A tryptophan sits in a loop at one edge of this binding site, with a tyrosine close by. Beyond them lie a strand bearing valines and short helical stretches that mix alanines with charged side chains. The surface belongs to a SET domain-containing protein from Gammaproteobacteria, possibly one domain of a longer chain.

Target sequence: MLLVAHYVDRSPIEGLGLYCARDLRAGEPVYRYDWRFVMVMSDAEVRALPEPMRESVLRYSFRGRGEARLTGAMYYCADDSRYMNHADQPSTLWIAERNEYVAARDLPAGSELTCDYRDFCEPEDCEFELR

Starting binder sequence: SRLPEEQQELIEQLRELLAAPKVDRERFKAIVKQVAEKIKIFNKMLDRAEENGASAAEEAEFEEIMAKEREILRLIARAQQLLQQQ

The two are predicted to dock like this:
Amino acid sequence: MLLVAHYVDRSPIEGLGLYCARDLRAGEPVYRYDWRFVMVMSDAEVRALPEPMRESVLRYSFRGRGEARLTGAMYYCADDSRYMNHADQPSTLWIAERNEYVAARDLPAGSELTCDYRDFCEPEDCEFELR
Amino acid sequence: SRLPEEQQELIEQLRELLAAPKVDRERFKAIVKQVAEKIKIFNKMLDRAEENGASAAEEAEFEEIMAKEREILRLIARAQQLLQQQ
């Protein structure tokens, strides 16, 4: 779930992107993973969705990393965090022990919020998740 | 089929895992492997039904299996979050 004032707009990276609506300080919490605000769906469940919703899930979900990936589960964020684009030098950094993304540096209002998709997907999954 | 009963056993094991003061990583891994096998079995059942059609009784069973899969995956996601915090 997003913890900061934000908006969605067109992105020079790809499609839509997520932007901070105020100045952020380095280390400030931006996003916290909360299982209540992430829809978890099986392959079977996604196959049964109407086409527009199935396309959205396939475009904006992630499959996770490690042992739990064996289930084939898809994770779909219930808020605007699903619009966060990938960057190799992202504006947010994952803090595993807090289940949070924090600002990587001071970010003026209007900065695009980006993350490293490798934090939550395996390399073989990144092509469709990066877009 | 026996899949709904087997899924219910996995749900109970996941609830036990989550009730402990700390989530046991080795037990978590073992449960996830069993869940992955059940998901493969169900996906094959769906593939056969897509090819051959399904009766109303089969469709009702598939809905039960999908509902239990969803609960299992939510419990796994919660357990994985707790493991990261430990």
């Amino acid at each position: 779930m997003l913890l900061v004032a934000h908006y969605v707009d067109r992105s020079p990276i790809e499609g839509l992107g997520l932007y901070c609506a105020r100045d952020l300080r380095a280390g400030e919490p931006v996003y916290r993973y909360d299982w209540r605000f992430v829809m978890v769906m099986s392959d079977a469940e996604v196959r049964a969705l109407p086409e527009p919703m199935r396309e959205s899930v396939l475009r904006y979900s992630f499959r996770g990393r490690g042992e739990a990936r064996l289930t084939g589960a898809m994770y779909y964020c219930a808020d605007d965090s699903r619009y966060m684009n990938h960057a190799d030098q992202p504006s947010t950094l994952w803090i595993a022990e807090r289940n949070e993304y924090v600002a990587a540096r001071d970010l003026p209002a209007g900065s695009e919020l980006t993350c490293d998709y490798r934090d939550f997907c395996e390399p073989e999954d990144c092509e469709f998740e990066l877009r | 089929s026996r899949l709904p009963e087997e899924q219910q056993e996995l749900i109970e094991q996941l609830r036990e895992l989550l009730a402990a003061p700390k989530v046991d990583r080795e037990r978590f891994k073992a449960i996830v492997k069993q869940v992955a096998e059940k998901i493969k079995i169900f996906n094959k059942m769906l593939d056969r039904a897509e090819e051959n059609g399904a009766s109303a009784a089969e469709e009702a069973e598939f809905e039960e299996i999908m509902a239990k899969e969803r609960e299992i995956l939510r419990l796994i996601a919660r357990a994985q979050q707790l493991l990261q915090q430990q």

The binder was an 86-residue miniprotein that met the target with its second and third helices. All structures and binding effects described here were computed, not measured. Each mutant was built on the best design up to that point, called the parent sequence, and compared with it.

The first mutant combined E50P and A77G, and predicted affinity fell sharply. In the parent, binder E50 on the second helix formed a salt bridge with target R47, while binder A77 on the third grazed target Y33, V40 and Y75. The mutant could not be placed on the target with confidence. Proline and glycine both tend to destabilize helices, so the binder's own structure may have suffered.

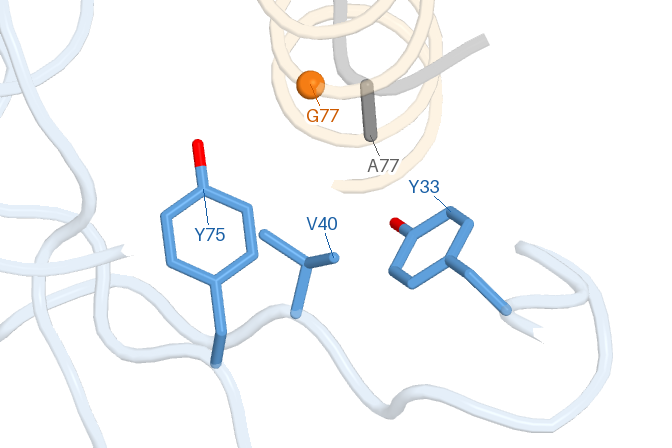
A77G beside target Y33, V40 and Y75, with the old side chain in gray, the new one in orange and target residues in blue. In every panel, a dashed line is a polar contact in that particular model; some don't hold up in repeat predictions, and the text doesn't count them.

With R70Y, R74K and Q85Y, all on the third helix, predicted affinity was lower. Binder Y70 rested against target E45 but lacked the arginine's salt bridge to it. Binder K74 lay on target W35 as its predecessor had, and Y85 kept the contact with target N99 while adding a hydrogen bond to the backbone of target R98. The lost charge pair may have outweighed that addition.

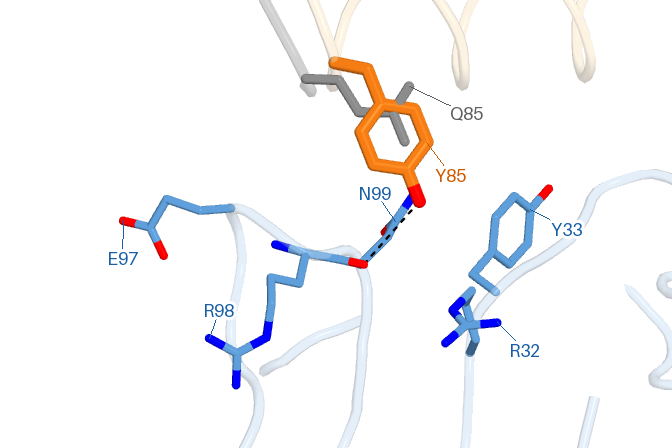
Q85Y with target R32, Y33, E97, R98 and N99.

F28W and R74Q together raised predicted affinity. On the second helix, binder F28 had made no consistent contact, whereas the larger tryptophan reached target E67 and A68. Binder Q74 gave up the arginine's contact with target W35, and binder Q81 gained a backbone hydrogen bond to target N99. The extra surface covered by the indole ring is a plausible explanation, though neither substitution was tested alone. Both were carried forward.

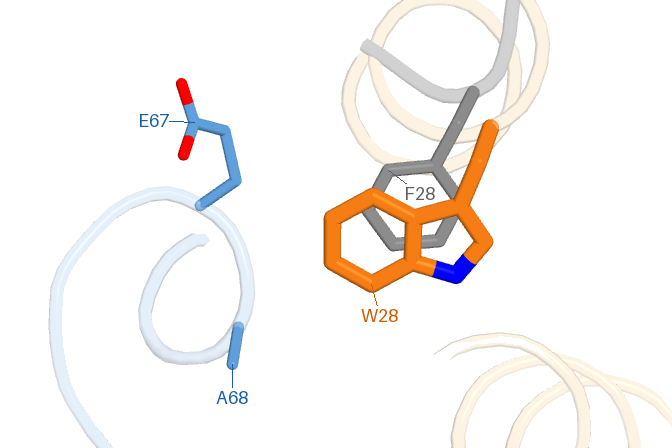
F28W next to target E67 and A68.

Next came F42R, E69Q and Q81I, for which predicted affinity was much lower. Binder R42 paired with target D43 in place of the phenylalanine's packing on target A44. Binder Q69 lost the glutamate's hydrogen bond to target S42, and I81 still touched target Y33 but no longer bonded to the backbone of target W35. Binder L46 also left target A44, and binder D47 and E50 lost their salt bridges to target R47. One reading is that a new positive charge disturbed a patch that depended on nonpolar packing and acidic partners.

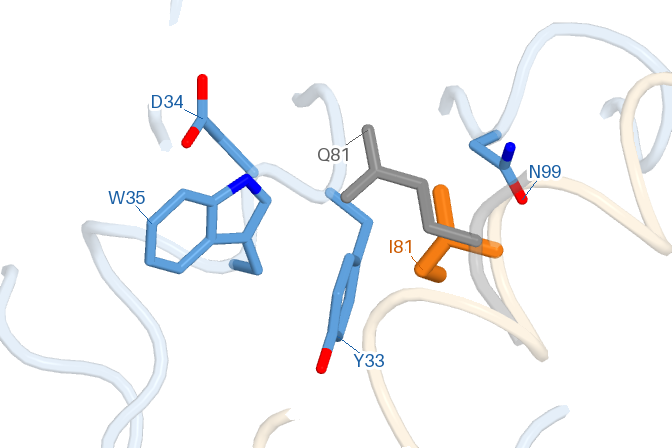
Q81I among target Y33, D34, W35 and N99.

Predicted affinity rose with L46F and A77F. Binder F46, on the second helix, kept the leucine's contact with target A44 and extended to target R47. Where binder A77 had only skimmed the surface, F77 settled against target Y33, V38, V40 and Y75. Tyrosines and valines make a natural hydrophobic seat for a phenyl ring, and the alanine had probably left it underfilled. Binder Q80 also gained a hydrogen bond to the backbone of target R65. This mutant became the parent sequence.

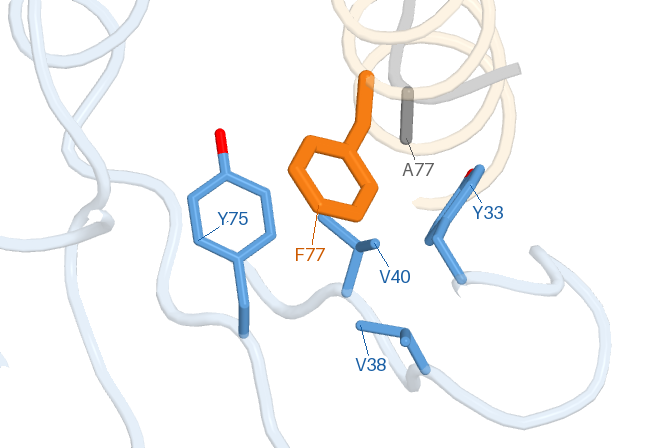
A77F with target Y33, V38, V40 and Y75.

R78L and Q84L, toward the end of the third helix, lowered predicted affinity. Binder R78 had lain against target W35, but the leucine merely brushed target Y33. Position 84 stayed at the fringe, near target A96, and binder Q81 lost its backbone hydrogen bond to target N99. Arginine can stack favorably on a tryptophan ring, and here the leucines seem to have added greasy surface without burying it.

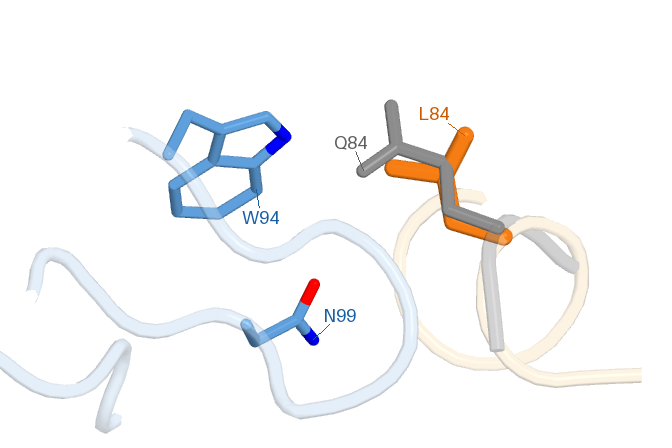
Q84L near target W94 and N99.

For F77I with Q81R, predicted affinity dropped a long way. Binder I77 held on to target Y75 but fell short of target Y33, V38 and V40, which the phenyl ring had reached. Binder R81 packed against target Y33 and N99 without the earlier backbone hydrogen bond. A shorter, branched side chain probably could not fill the seat at position 77, although the arginine may share responsibility.

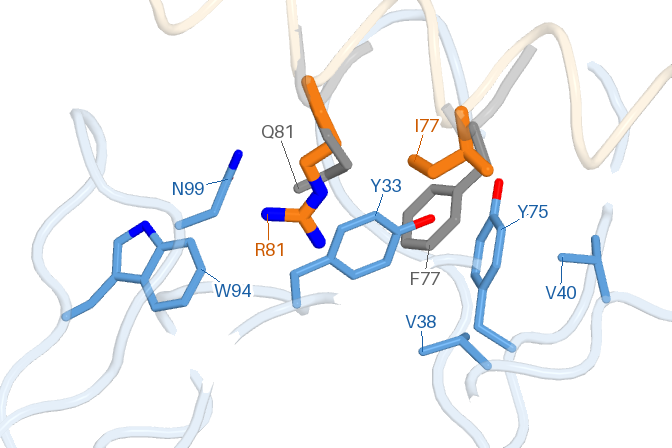
F77I and Q81R with target Y33, V38, V40, Y75, W94 and N99.

The mutant carrying E69D, R70H and Q85R had higher predicted affinity. The shorter binder D69 no longer reached target S42. Binder H70 traded the arginine's salt bridge with target E45 for hydrogen bonds to that glutamate and to the backbone of target V40. Binder R85 kept the glutamine's bond to the backbone of target E97 and now also packed against that acidic residue, a suitable neighbor for a positive charge. Elsewhere, binder M66 met target A48 and binder Q74 bonded to the backbone of target V38. The gain could not be assigned to any one substitution, and all three entered the parent sequence.

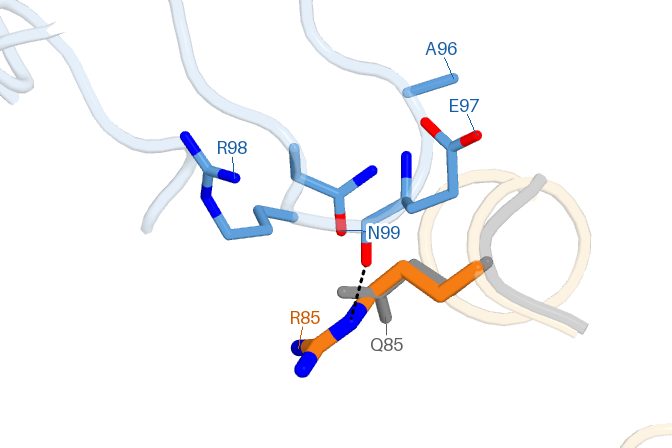
Q85R beside target A96, E97, R98 and N99.

A30S, M66I and H70R left predicted affinity essentially unchanged. Binder position 30 had no lasting contact as either alanine or serine. Binder I66 stayed on target A44 and exchanged target A48 for E45, while R70 restored the salt bridge to target E45 in place of the histidine's hydrogen bonds. Histidine and arginine may therefore both serve at position 70. The parent sequence was retained.

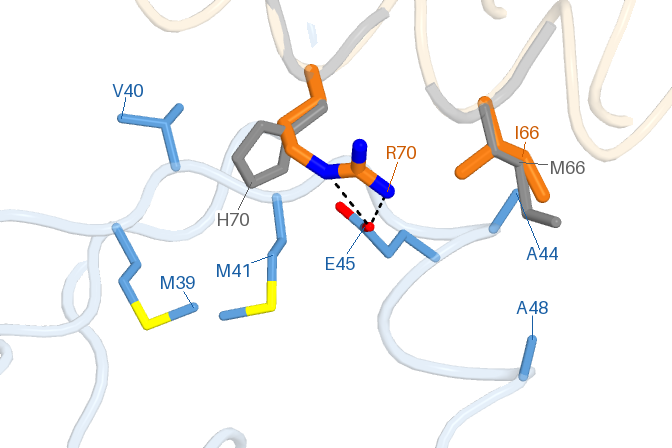
H70R and M66I with target M39, V40, M41, A44, E45 and A48.

Predicted affinity fell with F46L and R85E. Back as a leucine, binder position 46 touched target A44 but no longer R47. Binder E85 made a hydrogen bond to target N99 and lost the arginine's contacts with target E97, perhaps because like charges repel. Either loss could account for the decline.

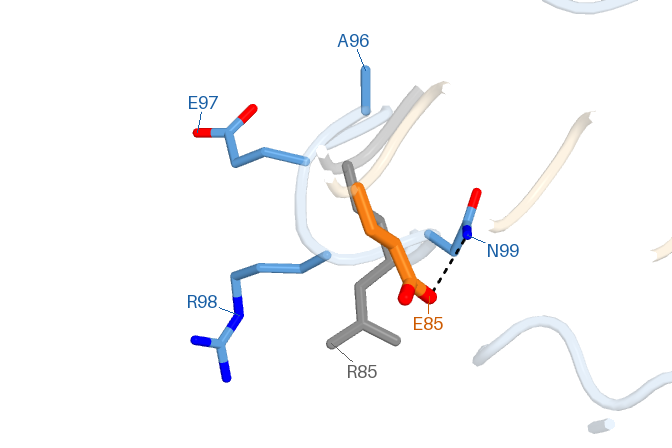
R85E alongside target A96, E97, R98 and N99.

Pairing L73Y with F77L made predicted affinity far lower. Binder L73 had nestled among target V40, S42, T71 and A73. The tyrosine kept V40 but turned toward target E45 and hydrogen-bonded to it. Binder L77 lost target Y75, lying instead on target W35, V38 and V40 with a backbone bond to Y33. The whole binder shifted, and its A36 and I39 came away from target L70 and T71. The tyrosine may have been too large for the leucine's niche.

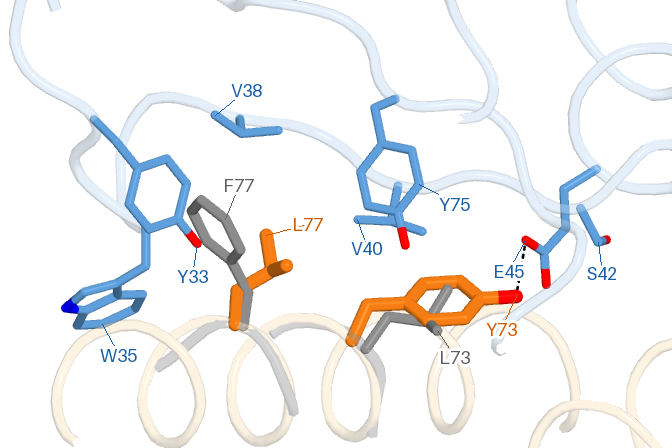
F77L and L73Y, with the old binder laid onto the new pose, beside target Y33, W35, V38, V40, S42, E45 and Y75.

F46T, L73V and R85T brought a steep fall in predicted affinity. Binder T46 left target A44 and only grazed R47, and V73 could not reach target T71. Binder T85 touched target E97, R98 and N99 but lacked the arginine's backbone hydrogen bond. The salt bridge from binder E50 to target R47 disappeared too. All three new side chains were smaller and beta-branched, which likely cost both packing and helix stability.

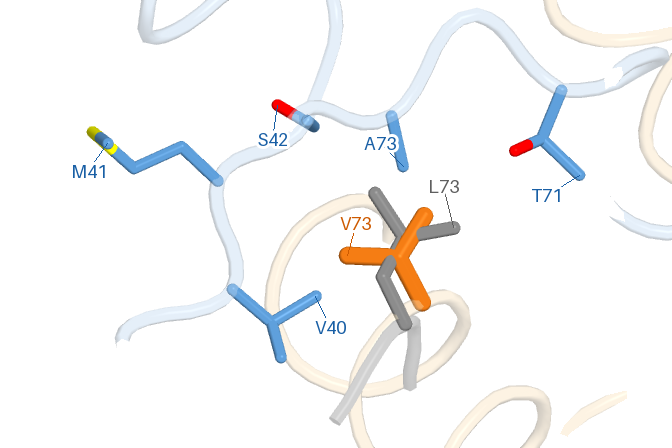
L73V among target V40, M41, S42, T71 and A73.

Predicted affinity was lower for H70I with Q80V. Binder I70 still leaned on target E45, but its side chain could not hydrogen-bond to that residue or to the backbone of target V40. Binder Q80 had lightly touched target R65, A68 and Y75, and the valine made no stable contact. Leaving the target's polar groups without a partner at position 70 may have been the main cost.

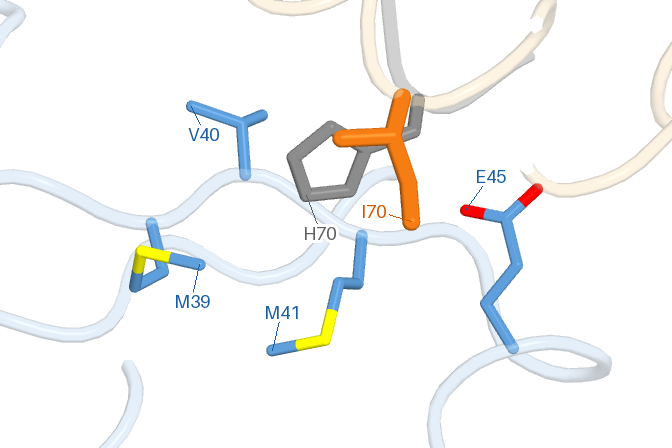
H70I with target M39, V40, M41 and E45.

When I39G and F46W were made on the second helix, predicted affinity fell substantially. Glycine erased binder I39's packing on target T71 and probably loosened the helix. Binder W46 kept target R47 but moved from target A44 to A48, which binder M66 no longer touched. The larger ring may have crowded its neighbor, but its effect could not be separated from the glycine's.

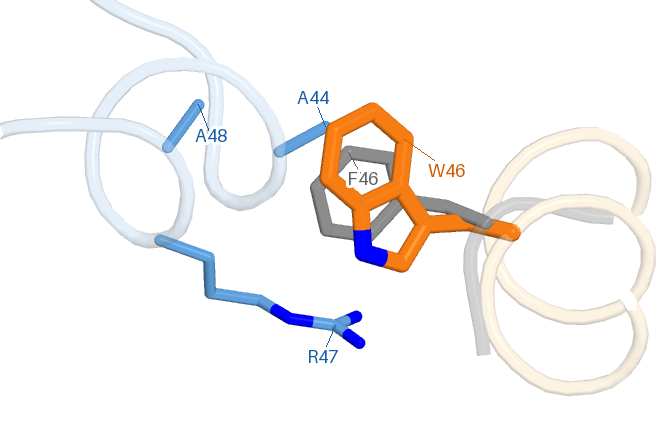
F46W against target A44, R47 and A48.

E50M with L73F also gave much lower predicted affinity. Binder M50 lost the salt bridge to target R47 and found no replacement. Binder F73 kept the leucine's partners and added packing and a backbone hydrogen bond with target Y75, which alone would not explain a decline. However, binder I39 lost target T71, F42 lost target A44 and F46 lost target R47, suggesting that the bulkier ring, the missing charge or both had unseated the second helix.

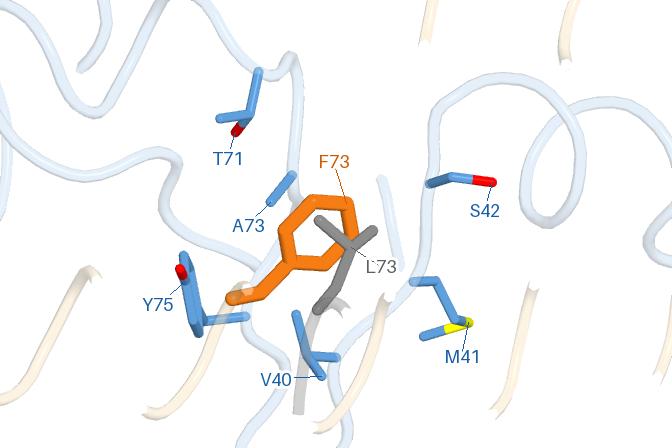
L73F with target V40, M41, S42, T71, A73 and Y75.

With L73Y and R78T, predicted affinity plunged. The substitutions removed the binder leucine set among target V40, S42, T71 and A73 and the binder arginine lying on target W35. No reliable bound arrangement emerged, so there were no new contacts to interpret, though crowding at position 73 is again possible.

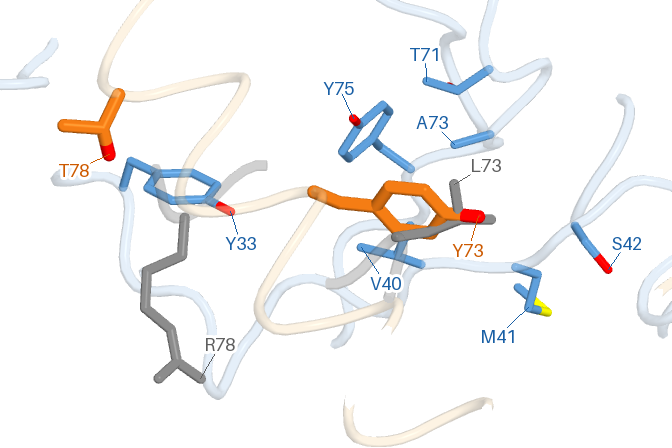
L73Y and R78T with target Y33, V40, M41, S42, T71, A73 and Y75.

The best design overall was the parent sequence established by the eighth mutant, carrying F28W, L46F, E69D, R70H, R74Q, A77F and Q85R. Its predicted affinity was far higher than that of the starting binder, and its interface was modelled with confidence.

Final binder sequence: SRLPEEQQELIEQLRELLAAPKVDRERWKAIVKQVAEKIKIFNKMFDRAEENGASAAEEAEFEEIMAKDHEILQLIFRAQQLLQRQ

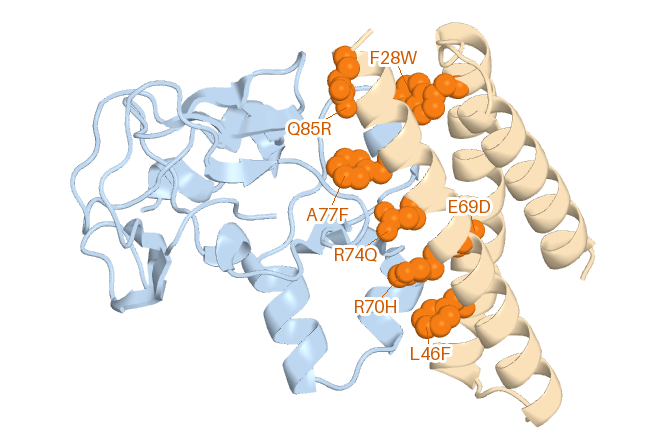
The final complex, with the target in pale blue, the binder in pale orange and side chains that differ from the start as orange spheres.

Because substitutions came in groups, the lessons for single positions remain inferences. The predictions favored a hydrophobic center on the binder's third helix, with phenylalanine at 77 against target Y33, V38, V40 and Y75, and leucine at 73 in the neighboring niche. Along the second helix they favored tryptophan at 28 by target A68, isoleucine at 39 on target T71, and phenylalanines at 42 and 46 over target A44.

Around that packing, the predictions favored polar partners: acidic binder residues at 47 and 50 for target R47, histidine or arginine at 70 for target E45, arginine at 78 on target W35, glutamine at 81 by target Y33 and N99, and arginine at 85 by target E97. They argued against glycine or proline within the helices, smaller side chains at 46 or 77, nonpolar replacements for those polar partners, an acid at 85, and either enlarging or shrinking the leucine at 73.